Edits to an antibody Fv against pyrimidine/purine nucleoside phosphorylase

Target, the pyrimidine/purine nucleoside phosphorylase of Acinetobacter baylyi: MSSAQFDHVTVIKKSNVYFGGLCISHTVQFEDGTKKTLGVILPTEQPLTFETHVPERMEIISGECRVKIADSTESELFRAGQSFYVPGNSLFKIETDEVLDYVCHLEG

Starting Fv, with heavy (H:) and light (L:) chains each numbered sequentially: VH: EVQLVESGGGLVKPGGSLRLSCAASGFTFSKYKMHWVRQTPEKRLEWVATIFINPGTTYFPDSVKGRFTISRDNAKNSLYLQMNSLRAEDTAVYYCARNLPLGPGMSGYVMDVWGQGTTVTVSS VL: DIVMTQTPLSLSVTPGQPASISCKSSQRLLFFNDKYLLNWYLQKPGQSPQLLIYYASNRASGVPDRFSGSGSGTDFTLKISRVEAEDVGVYYCMQTVYDPPTFGGGTKVEIK

Modelled complex:
């Protein structure tokens, strides 16, 4: 069960902007040096591809998305409260028909 | 002294198979995303395949998907392209290419080192 | 697939003079983390392609500063401030923001 909030974090002011603004996130840094991103993806007309450098867990906070992980040809559905895992040095393709809120947990 | 050397090209009939190899030297091969790119007789460049550092992850354009397989052997510093069900339109010079190391939060196919190429001719 | 259209198809340049090559995409290349994912390659006669510019404006290692790239959206430009004999060859742009990544048709640069 995930908490609805993060406490005592540093928020990096400069946003991360991808695909011309279809995906926007902010990085938060915890006292132990770990980082996460909190972001929003707007409705997509085609899948958005994100490459990973370290393993990532994508936690869906609000909305619903369809995801192809790594080179899988099968799309999986994820809703609020669910998570998916992407290996490091790989990629995922994500699409949504609605505003999607997420937290990306960088697990490297 | 970074170097990529392709081999295995040749003349093959339509429907045939061919396996290309690319020998890498002068860098830590296992730390790089790798590509195959071909150049047609008309001098057009076409991306053909990519294999990520996590070698379970591979990608192809629709034109070769299901017919071509990309693989790597990190212990041998070697990249491979298995080409099956070859067609006349697969005739090209095939280059292996290394992807530039990208920083966190960045993406893309940026081919900073290319081999000299190996020629594949598919003809009756 | 995104079509990358280069103009001119060829150009002949007096040594020491500037040159400019245009690359246009069939749809907007949306920026990615403050960069446009658009690369330029040069293929000199008898050689394989070599990377010149990546992310629209970043020079690859060893590329002289007379080469510069710019652009946004659908319109991208490679400029050579003073063309030298070693700059002859075919220049290709490449977009890599959308699958599949695609190359332009090439621009041949010659010395007259």
């Amino acid at each position: 069960m995930s908490s609805a909030q993060f406490d005592h974090v540093t928020v990096i002011k400069k946003s991360n902007v991808y695909f011309g603004g279809l995906c926007i996130s902010h990085t938060v840094q915890f006292e132990d040096g770990t980082k996460k991103t909190l972001g929003v993806i707007l409705p997509t007309e085609q899948p958005l591809t994100f490459e990973t450098h370290v393993p990532e867990r994508m936690e869906i906070i609000s909305g619903e998305c369809r995801v192809k992980i790594a080179d899988s040809t099968e799309s999986e559905l994820f809703r609020a409260g669910q998570s998916f895992y992407v290996p490091g040095n790989s990629l995922f393709k994500i699409e949504t028909d609605e505003v999607l809120d997420y937290v990306c947990h960088l697990e490297g | 002294e970074v170097q990529l050397v392709e081999s295995g090209g040749g003349l093959v009939k339509p429907g045939g198979s061919l396996r290309l190899s690319c020998a890498a030297s002068g860098f830590t091969f296992s730390k790089y995303k790798m590509h195959w790119v071909r150049q047609t007789p008309e001098k057009r460049l076409e991306w053909v395949a990519t294999i990520f550092i996590n070698p379970g992850t591979t990608y192809f354009p629709d034109s070769v998907k299901g017919r071509f397989t990309i693989s790597r052997d990190n212990a041998k510093n070697s990249l491979y392209l298995q080409m099956n069900s070859l067609r006349a339109e697969d005739t090209a010079v095939y280059y292996c290419a290394r992807n530039l190391p990208l920083g966190p939060g960045m993406s893309g196919y940026v081919m900073d080192v290319w081999g000299q190429g190996t020629t594949v001719t598919v003809s009756s | 697939d995104i079509v990358m259209t280069q103009t001119p198809l060829s150009l002949s340049v007096t040594p020491g003079q500037p040159a400019s090559i245009s690359c246009k995409s069939s749809q907007r290349l949306l920026f990615f983390n403050d960069k446009y994912l658009l690369n330029w390659y040069l293929q000199k006669p008898g050689q394989s392609p070599q990377l010149l510019i990546y992310y629209a404006s970043n020079r690859a290692s060893g590329v002289p500063d007379r080469f510069s790239g710019s652009g946004s959206g659908t319109d991208f430009t490679l400029k050579i401030s003073r063309v030298e004999a070693e700059d002859v060859g075919v220049y290709y742009c490449m977009q890599t923001v959308y699958d599949p990544p695609t190359f332009g048709g090439g621009t041949k640069v010659e010395i007259k």

All structures and outcomes here come from computation, and none has been measured.

Variant 1. With L:N33S in CDR-L1, computed binding goes down. Serine preserves the backbone hydrogen bond to target V17 but loses the asparagine's packing against Y18. L:F31 now meets Y18, while L:L30 leaves target F19, among other shifts. A small polar side chain may cover this aromatic stretch less well, though the rearrangement leaves the cause uncertain. The starting design remains the parent.

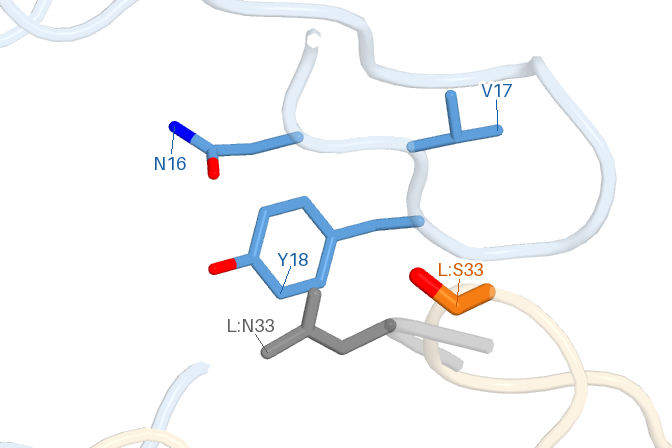
L:N33S beside target N16, V17 and Y18, with the old side chain gray, the new one orange and target residues blue. Each close-up shows one of several predicted models, with close polar atoms joined by dashes; the description keeps to bonds found in a majority of the models.

Variant 2. L:L30P, in the same loop, leaves computed binding about level. Proline rests against target F19 as leucine does, suggesting that either nonpolar side chain can serve this ring. L:Y98 also reaches F19, whereas L:F31 loses its packing on target V17 and G20. The edit is not kept.

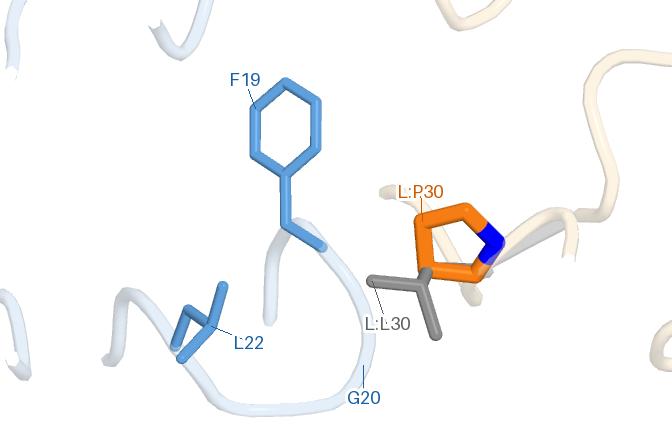
L:L30P with target F19, G20 and L22.

Variant 3. After L:F31Q in CDR-L1, computed binding is essentially unchanged. The phenylalanine's contacts with target V17 and G20 disappear, but the hydrogen bonds to F19 and G20 survive. These join backbone to backbone, which may explain why the ring is dispensable. The parent stays as it is.

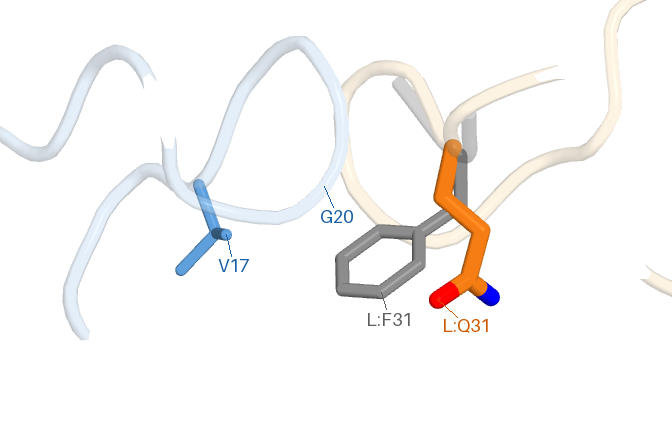
L:F31Q with target V17 and G20.

Variant 4. H:Y109F removes a hydroxyl from CDR-H3, and computed binding goes up slightly. Either ring only grazes target E51, so the local contacts offer no explanation. Farther off, H:Y59 trades its contacts with target A70 and D71 for a hydrogen bond to K93. This variant becomes the parent.

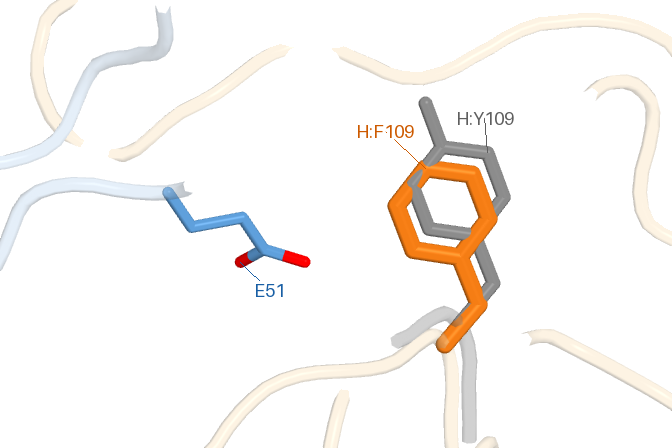
H:Y109F with target E51.

Variant 5. L:N33T holds computed binding steady. Like serine, threonine keeps the backbone bond to target V17 and gives up packing on Y18, which L:F31 takes over. Loss of that packing therefore seems insufficient to explain the serine result, although the parents differ. The edit is set aside.

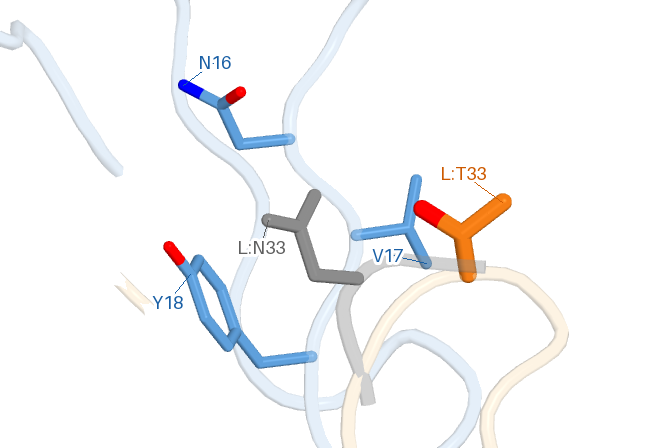
L:N33T with target N16, V17 and Y18.

Variant 6. With L:F31L, computed binding stays about the same. Leucine is hydrophobic, yet it does not reproduce the ring's packing on target V17 and G20. The backbone bonds to F19 and G20 persist, again suggesting that the main chain matters most here. The parent retains phenylalanine.

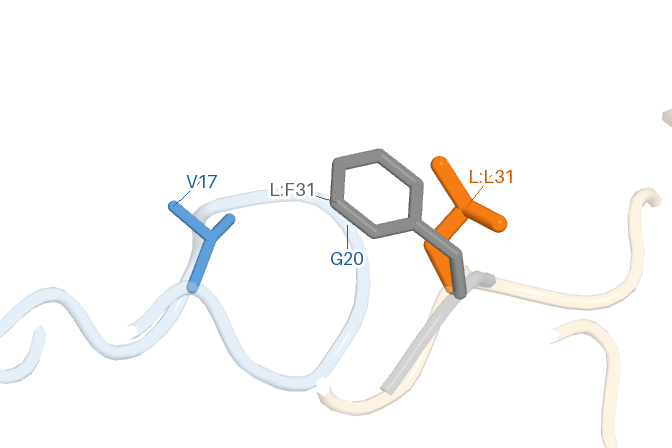
L:F31L with target V17 and G20.

Variant 7. H:G56K adds a positive charge to CDR-H2 and makes no appreciable difference to computed binding. Lysine could in principle pair with target D71, but like glycine it merely brushes that residue and forms no salt bridge. The nearby H:T58 loses its hydrogen bond to D71. The edit is not carried forward.

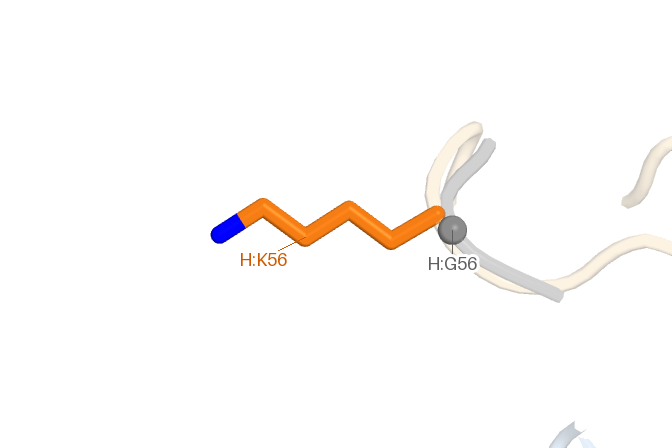
H:G56K, with no target residue near enough to be drawn.

Variant 8. L:N33A leaves computed binding much where it is. Alanine maintains both the backbone bond to target V17 and the packing against Y18. A methyl group is evidently enough to reach the ring, and the asparagine amide appears unnecessary. The parent is unchanged.

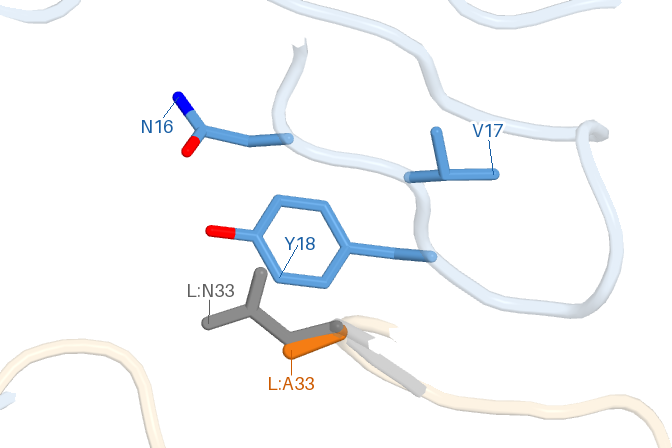
L:N33A with target N16, V17 and Y18.

Variant 9. H:F109N exchanges a ring for a small amide, and computed binding holds level. Both residues make only marginal contact with target E51, consistent with a position that has no strong need for an aromatic group. Elsewhere, contacts lost at target D71 and K93 accompany gains at Y18, F19 and H53. H:F109 stays in the parent.

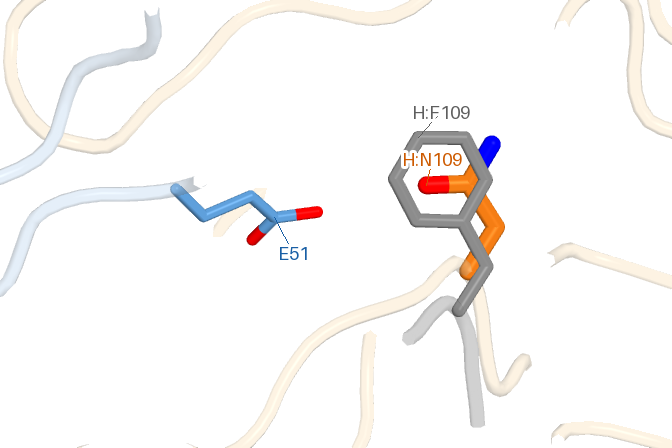
H:F109N with target E51.

Variant 10. With H:G103E/H:S107A/L:N33M, computed binding goes up. In CDR-H3, neither H:G103 nor H:E103 has a lasting target contact, while H:A107 packs against target E51 in place of the serine's hydrogen bond. The long, flexible L:M33 keeps the backbone bond to target V17 and the packing on Y18, and also reaches N16. H:P104 newly settles against target H53. Broader packing is a plausible cause, but no edit can be credited individually. All three pass into the new parent.

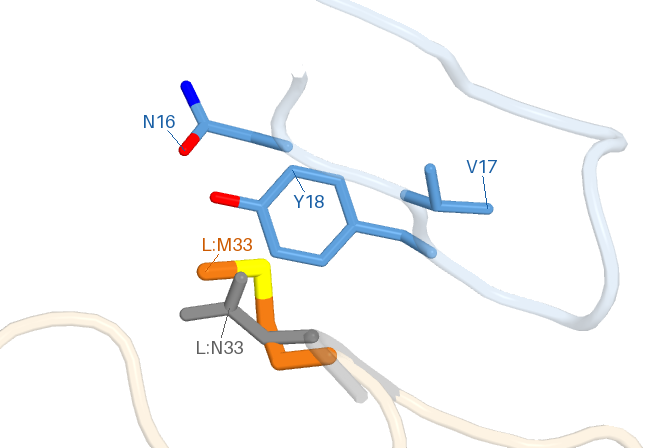
L:N33M with target N16, V17 and Y18.

Variant 11. H:A107Y sends computed binding down. Tyrosine still packs on target E51 and extends to T49, but H:P104 no longer lies against target H53. The bulky ring may unsettle CDR-H3 at a position that accommodates serine or alanine. New contacts, including a backbone hydrogen bond from H:G105 to target H53, do not compensate, and alanine is retained.

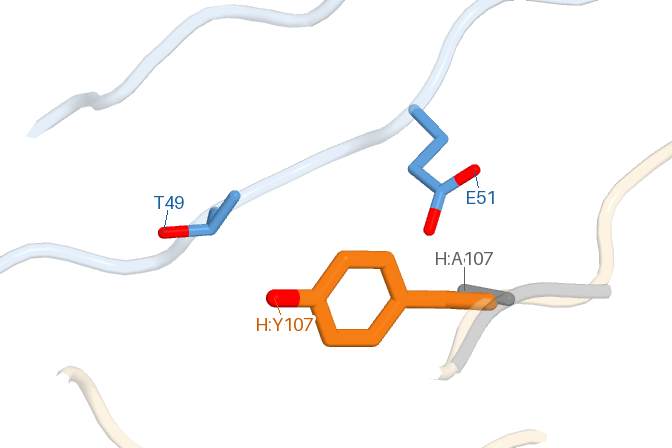
H:A107Y with target T49 and E51.

Variant 12. For H:T58Q in CDR-H2, computed binding is about equal to the parent's. Threonine hydrogen-bonds to target D71, whereas the longer glutamine hardly meets it. That bond may contribute little, or a new one between L:Q27 and target Q46 may offset its loss. The edit is dropped.

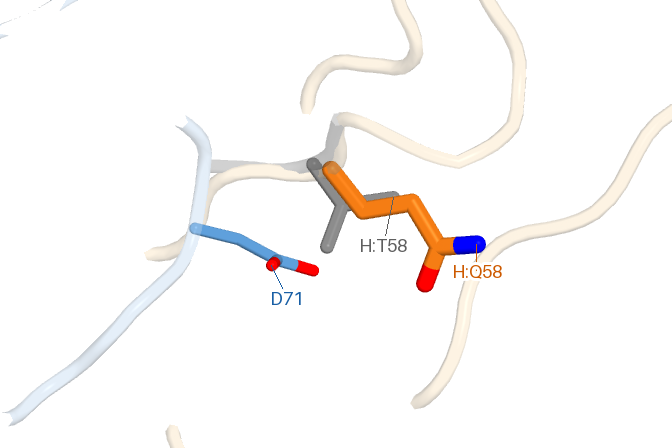
H:T58Q with target D71.

Variant 13. L:F31Q is tried on the current parent, and computed binding goes up slightly. As in variant 3, glutamine keeps the backbone bonds to target F19 and G20 and sheds the packing on V17 and G20. No new contact accounts for the gain. The different outcome may reflect the edits adopted since then, which include the nearby L:N33M. This variant becomes the parent.

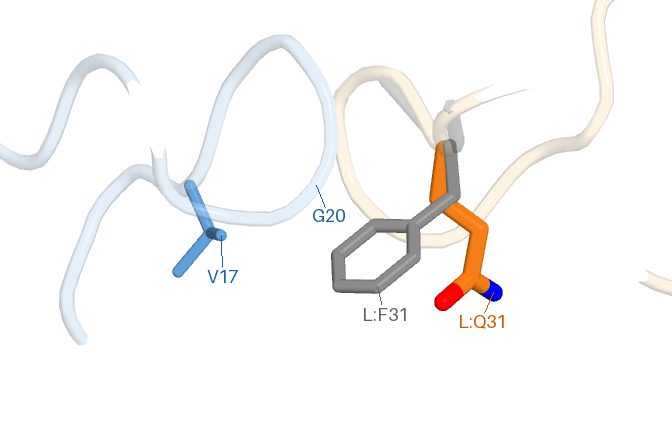
L:F31Q with target V17 and G20.

Variant 14. With H:M106Y in CDR-H3, computed binding goes down. The parent's methionine has no persistent target contact, and tyrosine only skims target H53. Meanwhile H:P104 loses its packing on that histidine, as in variant 11. A rigid ring here may disturb the loop while offering little in return. Methionine stays.

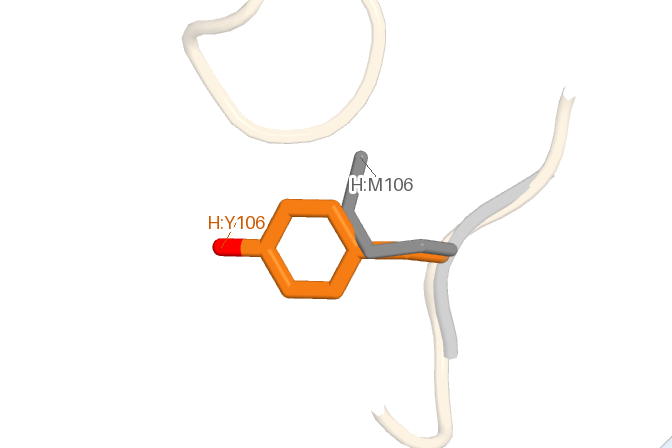
H:M106Y, with no target residue near enough to be drawn.

Variant 15. H:Y59L in CDR-H2 nudges computed binding up. Tyrosine packs on target L91 and K93 and hydrogen-bonds to K93, while leucine keeps only the L91 contact. A leucine pair is a good nonpolar match, and K93 still has a salt bridge to L:D99. This may explain why the loss is tolerated, though not the slight gain. The edit is kept.

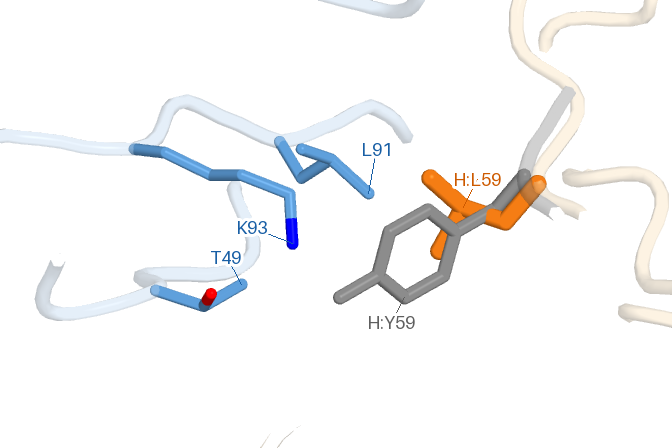
H:Y59L with target T49, L91 and K93.

Variant 15 is the best design overall, carrying H:Y59L/H:G103E/H:S107A/H:Y109F/L:F31Q/L:N33M. Its computed binding is far above that of the starting design, and its interface is predicted with confidence.

Final sequence: VH: EVQLVESGGGLVKPGGSLRLSCAASGFTFSKYKMHWVRQTPEKRLEWVATIFINPGTTLFPDSVKGRFTISRDNAKNSLYLQMNSLRAEDTAVYYCARNLPLEPGMAGFVMDVWGQGTTVTVSS VL: DIVMTQTPLSLSVTPGQPASISCKSSQRLLQFMDKYLLNWYLQKPGQSPQLLIYYASNRASGVPDRFSGSGSGTDFTLKISRVEAEDVGVYYCMQTVYDPPTFGGGTKVEIK

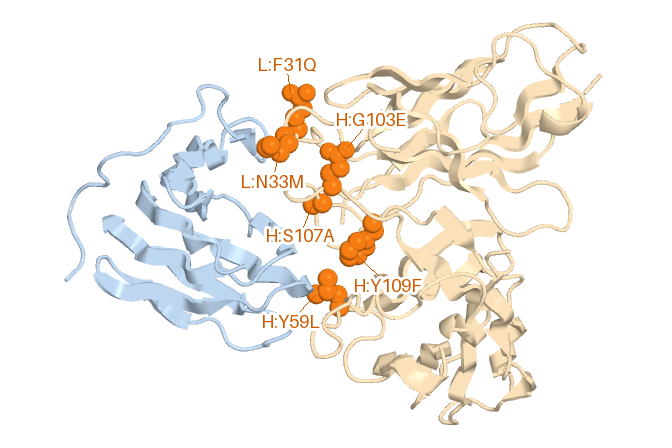
The whole final complex, with the target pale blue, the binder pale orange and side chains that differ from the start as orange spheres.

The predictions favor a binder that pairs CDR-L1 with the target's backbone at V17, F19 and G20, through L:31 and L:33. Nonpolar side chains at L:30, L:32 and L:97 cover the patch formed by target Y18 and F19. L:31 needs no ring, and glutamine does as well or slightly better. L:33 accepts several side chains, with methionine reaching target N16 as part of a favorable combination, but serine fares worse in the one parent where it is tried.

On the heavy chain, the favored design places aromatic or aliphatic groups at H:52, H:53 and H:59 against target N89 to L91, with hydrogen bonds from H:N54 and H:T57. Small residues at H:107 and H:108 sit against target E51. Complementary charges pair H:K33 with target E51, L:D34 with K14 and L:D99 with K93, although no variant tests these salt bridges. The predictions argue against tyrosine at H:106 or H:107, and show no benefit from a lysine at H:56 that finds no partner.